# Fitting a minibinder to Daro_0503

A histidine sits among leucines near the end of a helix in the bacterial UPF0102 protein Daro_0503, offering a polar ring beside a hydrophobic patch. An 86-residue minibinder is modelled against this helix and the neighbouring strand.

Target sequence: MQVKANDTTTARGREAEDRAARHLERGGLRVVERNFRIRGGEIDLICRDGKGLVFVEVRQRSRSDFGGAGASITAGKRRRIVLAAQHYLLGKPDCDCRFDCVLIDGEQLEWIKHAFSADD

Starting binder: MIRTELFIEDTPDMVMAEIQRGPYDPEKGKLLNPLTLAYLLYVKEKGQAVVLERKPDGGFIARTYPITEEEFRKLAQELFERLRKQ

Modelled complex:
């Protein structure tokens, strides 16, 4: 049975983000920012890994997804995430960074490190 | 159709006004990418840009460098051309 999309969709997104944040912290990262937004762009989670930064996209897997986790993020979405990250980084010290993805499939959660390239 | 032009001497408010008049595509509505605009305005304000340089392990080094007027125009032109590609 399909649920109406309004506030229920937003609530599911927040639940997925909370689960991702807890998982990443158990894995040794420290969440330093949530829902970083600039005009037309958003990064779900920004984390510290030592002195480096990790930009994390949280996704819920649908039953129709067949490919690898990082490969399913469109070029357009990757570009938007990278631009938002560049905006966040501007004015900060040089640092290592990477782009990770957390896939949530029902009760399962998969953390994919280096999920996509910034140079597309 | 409204053309969008971005010049290094423009203020953030003038740049915003030009972007709001930007190119129109009847199929997609306005083609303005607010994320691109926000980044360009911030780069212009700071006089700096961030480059992500790939590392062998698949991660990146984020480096901030000063940006010249010529480099800013190139960056802005490249980003506006990408908007037209959509």
């Amino acid at each position: 049975m399909q649920v109406k999309a309004n506030d229920t969709t937003t609530a599911r997104g927040r639940e997925a983000e909370d689960r991702a944040a807890r998982h990443l912290e158990r894995g040794g990262l420290r969440v330093v920012e949530r829902n970083f937004r600039i005009r037309g762009g958003e990064i779900d989670l920004i984390c510290r890994d030592g002195k480096g930064l990790v930009f994390v996209e949280v996704r819920q897997r649908s039953r129709s997804d067949f490919g690898g986790a990082g490969a399913s993020i469109t070029a357009g979405k990757r570009r938007r995430i990278v631009l938002a990250a560049q905006h966040y980084l501007l004015g900060k010290p040089d640092c290592d960074c990477r782009f990770d993805c957390v896939l949530i499939d029902g009760e399962q959660l998969e953390w994919i490190k280096h999920a996509f390239s910034a140079d597309d | 159709m409204i053309r969008t032009e971005l010049f290094i001497e423009d203020t953030p408010d003038m740049v915003m006004a030009e972007i709001q008049r930007g190119p129109y595509d009847p199929e997609k509505g306005k083609l303005l990418n607010p994320l691109t605009l926000a980044y360009l305005l911030y780069v212009k304000e700071k006089g700096q840009a961030v480059v992500l340089e790939r590392k062998p392990d698949g991660g990146f080094i984020a480096r901030t460098y000063p940006i010249t007027e010529e480099e800013f125009r190139k960056l802005a032109q490249e980003l506006f051309e990408r908007l037209r590609k959509q």

All structures and binding outcomes here are computed predictions, not measurements.

Initially, the binder's Leu35, Tyr39 and Tyr42 lie along the target helix, while the backbones of its Phe60 and Ala62 pair with the target's Cys97 and Cys95. Each new design mutates the working design, the best binder so far, and replaces it only if predicted binding improves.

## The strand edge and the helix beside it

The binder bearing lysine in place of Arg54 and histidine in place of Ala62 is predicted to engage the target less tightly than the starting design does. No reliable pose emerges. Arg54 originally bonds to the target's Ser117 and Asp119, and Ala62 nestles against its Leu89. Lysine may not reproduce those bonds, or histidine may crowd the paired strands.

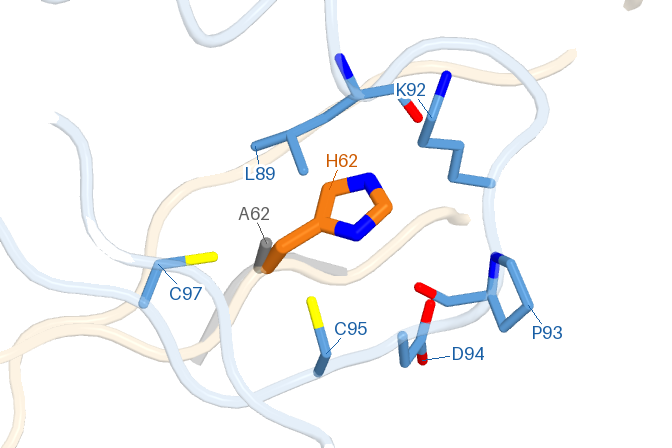
Histidine in place of Ala62 near the target's Leu89, Cys95 and Cys97, with the old side chain gray, the new one orange and target residues blue. Only one of the repeated predictions is pictured each time, with dashes for its possible hydrogen bonds; the text goes by what most predictions agree on, which may be fewer bonds.

The variant with phenylalanine in place of Tyr42 and tyrosine in place of Phe60 should bind about as well as the working design. Phe42 still covers the target's His87 and Leu90 without a hydroxyl. Tyr60 keeps the backbone pairing and adds hydrogen bonds to the target's Ser117 and Ala118, but binder residues 34 and 35 lose contacts. Gains and losses may cancel, and neither mutation is kept.

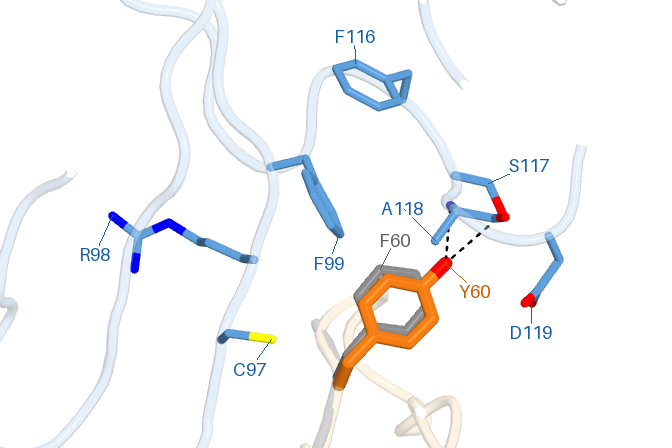
Tyrosine in place of Phe60 beside the target's Cys97, Phe99, Ser117 and Ala118.

With leucine in place of Val50 and valine in place of Leu52, predicted binding is worse. Val50 ordinarily rests on the target's Leu89 and Leu90, and Leu52 on its Phe99. The variant cannot be placed with confidence, suggesting that side-chain shape matters here even when hydrophobicity is preserved.

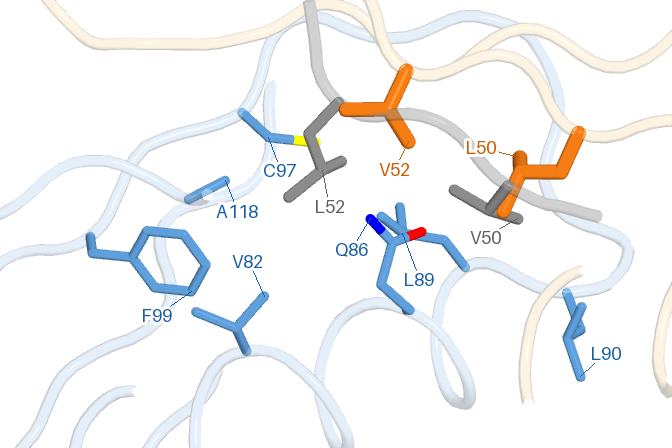
Leucine in place of Val50 and valine in place of Leu52 near the target's Gln86, Leu89, Leu90 and Phe99.

The binder bearing histidine in place of Tyr42 and isoleucine in place of Thr64 is predicted to engage the target more tightly than the working design does. His42 retains the old packing and adds a hydrogen bond to the target's His87. Ile64 keeps threonine's backbone bond to the target's Asp94 and adds hydrophobic contact with its Leu89. The binder's Gln48 also bonds to the backbone of the target's Gly91, while Leu35 and Leu52 give up some contacts. Either mutation could be responsible, and both enter the working design.

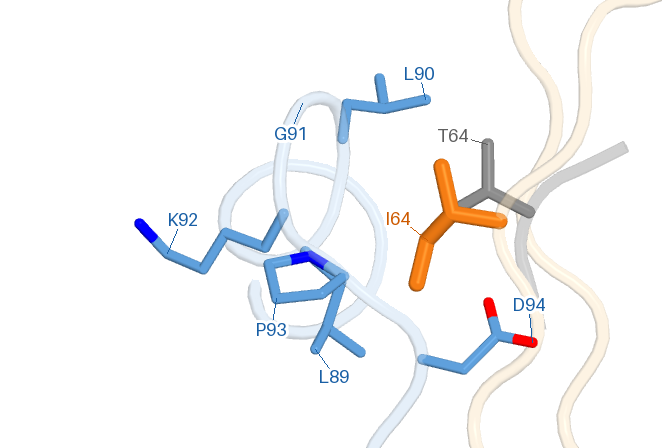
Isoleucine in place of Thr64 beside the target's Leu89 and Asp94.

The variant with tyrosine in place of Ala38 and valine in place of Ala62 should bind far less tightly than the working design. Ala38 only grazes the target's Arg39 and His87, whereas Ala62 sits within the strand pairing. The new pose is uncertain, but as with histidine earlier, position 62 may lack room for a larger residue.

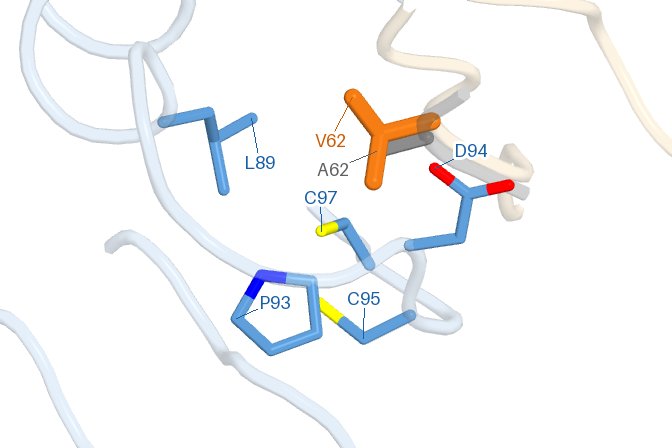
Valine in place of Ala62 near the target's Leu89, Cys95 and Cys97.

With glutamate in place of Leu41 and leucine in place of His42, predicted binding is worse. Leu41 has no stable partner, and glutamate gains a salt bridge to the target's Arg39. Leu42 still touches the target's His87 and Leu90 but cannot supply histidine's hydrogen bond. A new salt bridge therefore need not improve a design.

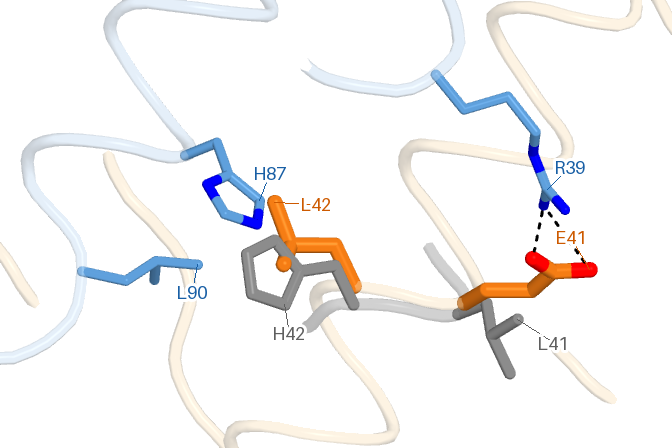
Glutamate in place of Leu41 and leucine in place of His42, with the target's Arg39, His87 and Leu90.

## The loop after the helix and its surroundings

The binder bearing alanine in place of Lys46 and threonine in place of Arg63 is predicted to engage the target far less tightly than the working design does. Its placement is unresolved. Lys46 merely brushes the target's Leu90, but Arg63 forms a salt bridge with its Asp94, so losing that charge is a plausible cause.

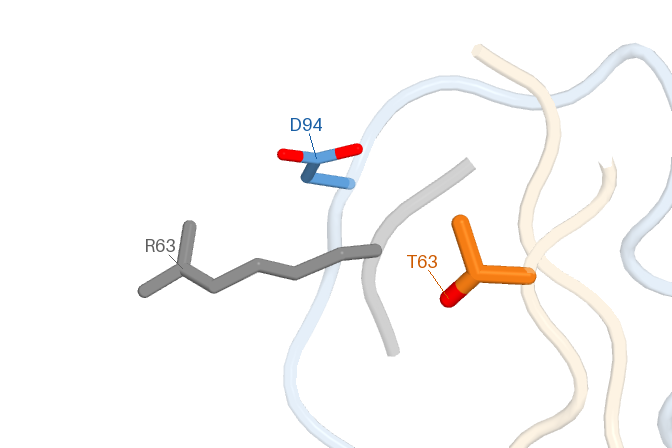
Threonine in place of Arg63 near the target's Asp94, with the variant laid onto the earlier pose.

The variant with isoleucine in place of Lys55 and tryptophan in place of Ile64 should bind much more weakly than the working design. No convincing complex forms in the model. Isoleucine cannot replace lysine's salt bridge to the target's Asp96, and tryptophan may be too bulky beside the target's Leu89.

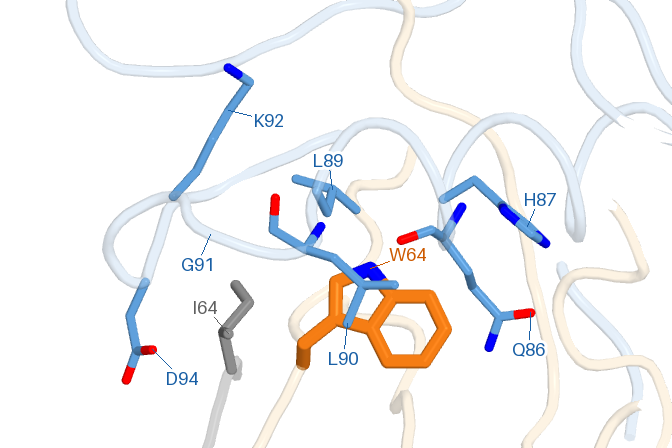
Tryptophan in place of Ile64 near the target's Leu89 and Asp94, with the variant laid onto the earlier pose.

With tyrosine in place of His42 and phenylalanine in place of Ile64, predicted binding is far worse. The binder's position becomes doubtful. Tyrosine is accommodated in the starting design, so suspicion falls on the ring at position 64, although histidine's bond to the target's His87 may also be missed.

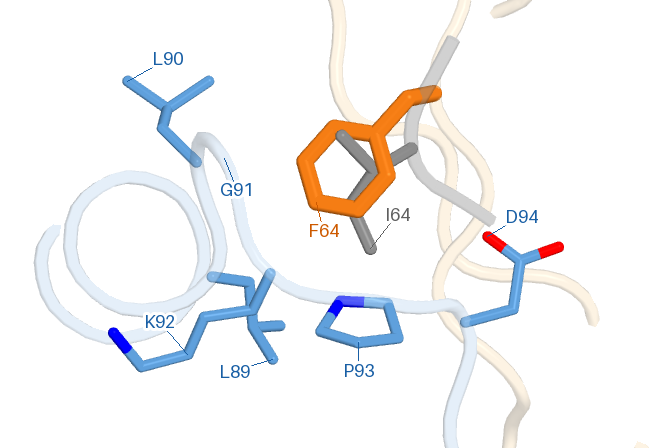
Phenylalanine in place of Ile64 beside the target's loop from Leu90 to Asp94.

The binder bearing arginine in place of Lys55 and aspartate in place of Ile64 is predicted to engage the target less tightly than the working design does. It has no dependable pose. Arginine preserves the positive charge facing the target's Asp96, but aspartate trades hydrophobic packing for a negative charge near the target's Asp94, a likely mismatch.

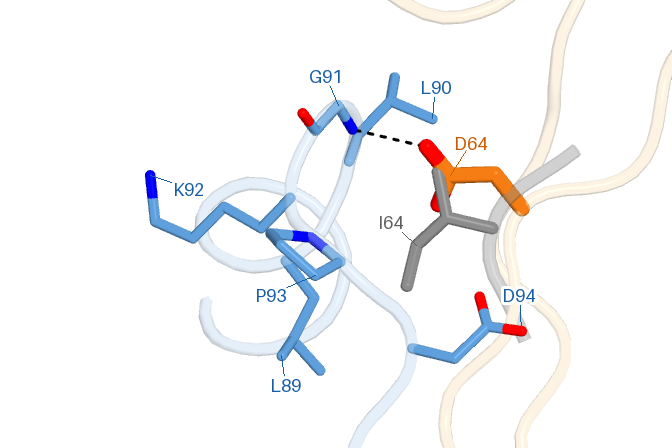
Aspartate in place of Ile64 near the target's Leu89 and Asp94.

The variant with tryptophan in place of Met16 and tyrosine in place of Gln48 should bind far less tightly than the working design. Met16 hardly reaches the target, while Gln48 bonds to the backbone of the target's Gly91. With the new arrangement unsettled, either losing that bond or adding bulk could be at fault.

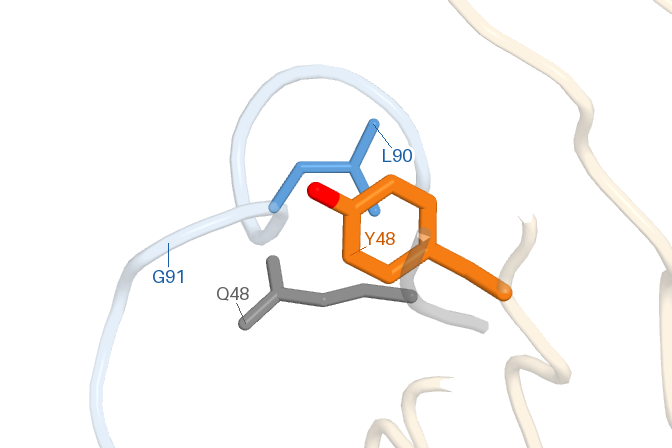
Tyrosine in place of Gln48 beside the target's Leu90 and Gly91.

With phenylalanine in place of Gln48 and tyrosine in place of Gly58, predicted binding is far worse. Again no pose is trustworthy. Phenylalanine's side chain cannot bond to the target's Gly91, and Gly58, which skims the target's His114, may allow a backbone shape that tyrosine resists.

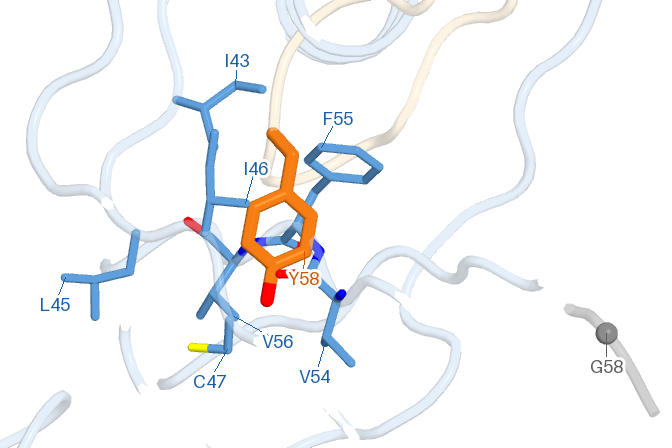
Tyrosine in place of Gly58, laid onto the earlier pose, with target residues including Ile43, Leu45, Val54 and Phe55.

## The helix face and its flanks

The binder bearing phenylalanine in place of both Leu35 and Leu41 is predicted to engage the target far more tightly than the working design does. The pose shifts. Leu35's packing on the target's Gly40, Arg80 and Leu83 disappears, and Phe35 finds no lasting partner. Phe41, unlike the leucine before it, spreads over the target's Leu83, Gln86, His87 and Leu90, a broad surface suited to an aromatic ring.

The binder's Glu9 now pairs with the target's Arg79, Tyr39 moves onto the target's Val82, and His42 loses its hydrogen bond. Phe41 looks the likelier contributor, though Phe35 may encourage the shift. Both join the working design.

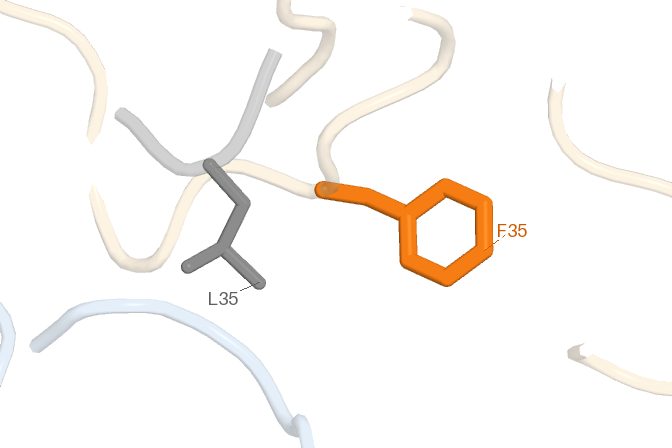
Phenylalanine in place of Leu35, with the old binder laid onto the new pose and no target residue close enough to draw.

The variant with valine in place of Glu9 and leucine in place of Phe41 should bind far less tightly than the working design. It settles into no clear pose. The mutations remove both the charge facing the target's Arg79 and the ring covering its helix, so their effects cannot be separated.

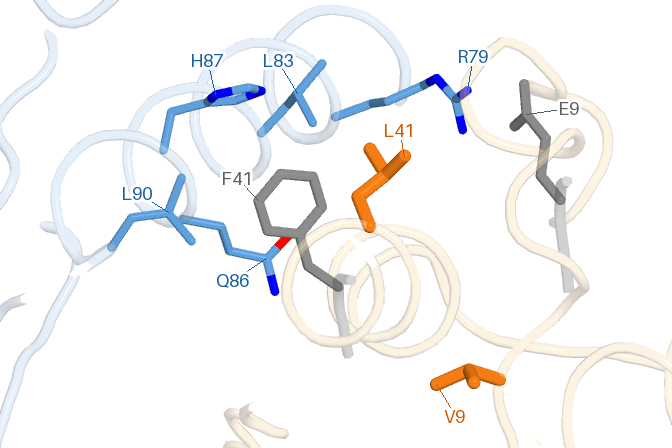
Valine in place of Glu9 and leucine in place of Phe41, laid onto the earlier pose, near the target's Arg79, Leu83, His87 and Leu90.

With arginine in place of Glu18 and phenylalanine in place of Tyr39, predicted binding is essentially unaffected. Phe39 preserves the packing on the target's Val82 and the backbone bond to its Gln86, so the hydroxyl seems dispensable. Position 18, previously unengaged, brings a like charge near the target's Arg79. Glu9's salt bridge disappears, while the binder's Arg54 gains a bond to the backbone of the target's Phe116. The working design stays unchanged.

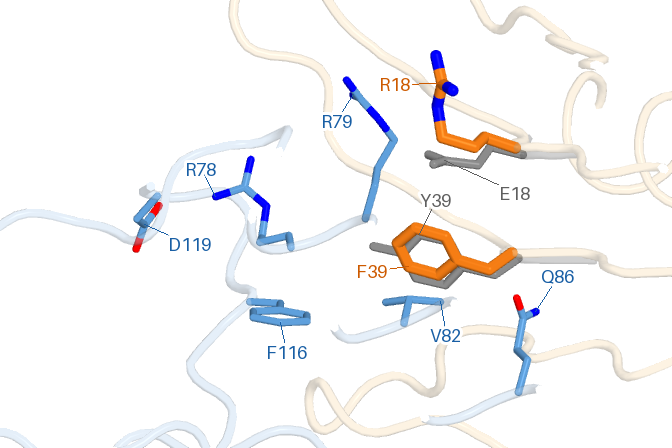
Arginine in place of Glu18 and phenylalanine in place of Tyr39 near the target's Arg79, Val82 and Gln86.

The binder bearing lysine in place of Leu52 and methionine in place of Phe60 is predicted to engage the target far less tightly than the working design does. Both original residues lean on the target's Phe99. The variant's pose is unreliable, but a charge and a flexible chain probably suit this hydrophobic patch poorly.

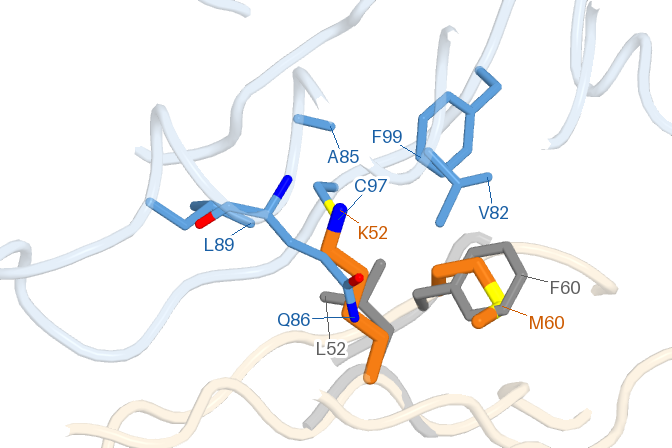
Lysine in place of Leu52 and methionine in place of Phe60, laid onto the earlier pose, near the target's Gln86, Cys97 and Phe99.

The variant with aspartate in place of Glu9 and threonine in place of Gln48 should bind about as well as the working design, and is not adopted. The shorter Asp9 loses the salt bridge to the target's Arg79. Thr48 exchanges the bond to the target's Gly91 for packing on its Leu90. Neither lost interaction appears essential, which points to Phe41 as the greater loss when it and Glu9 are replaced together.

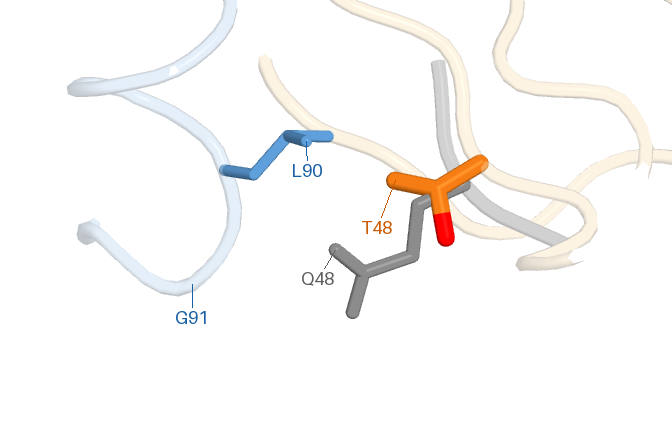
Threonine in place of Gln48 beside the target's Leu90 and Gly91.

## The whole interface

The best design carries Phe35, Phe41, His42 and Ile64. Its modelled interface is confident, and its predicted binding is far better than the starting design's.

Final binder: MIRTELFIEDTPDMVMAEIQRGPYDPEKGKLLNPFTLAYLFHVKEKGQAVVLERKPDGGFIARIYPITEEEFRKLAQELFERLRKQ

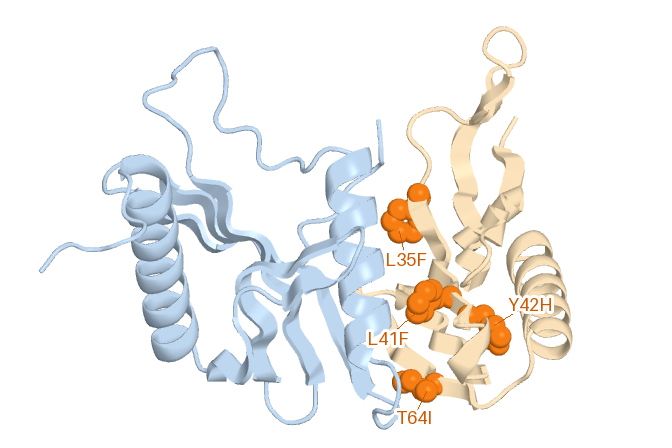
The final complex, with the target pale blue, the binder pale orange and side chains that differ from the start as orange spheres.

The predictions favor an aromatic ring at binder position 41, across the target's Leu83, Gln86, His87 and Leu90, with tyrosine or phenylalanine at 39 against its Val82. Valine at 50 covers the target's Leu89 and Leu90, while leucine at 52 and an aromatic residue at 60 meet its Phe99. Binder residues 60 and 62 pair with the target's strand, with alanine preferred at 62. Positive side chains at 55 and 63 complement the target's Asp96 and Asp94, and isoleucine suits position 64.

Because the mutations come in pairs, these preferences are inferences. The predictions argue against enlarging residue 62, placing rings at 48 or 64, putting charge at 52 or 64, and removing the positive charges that face the target's aspartates.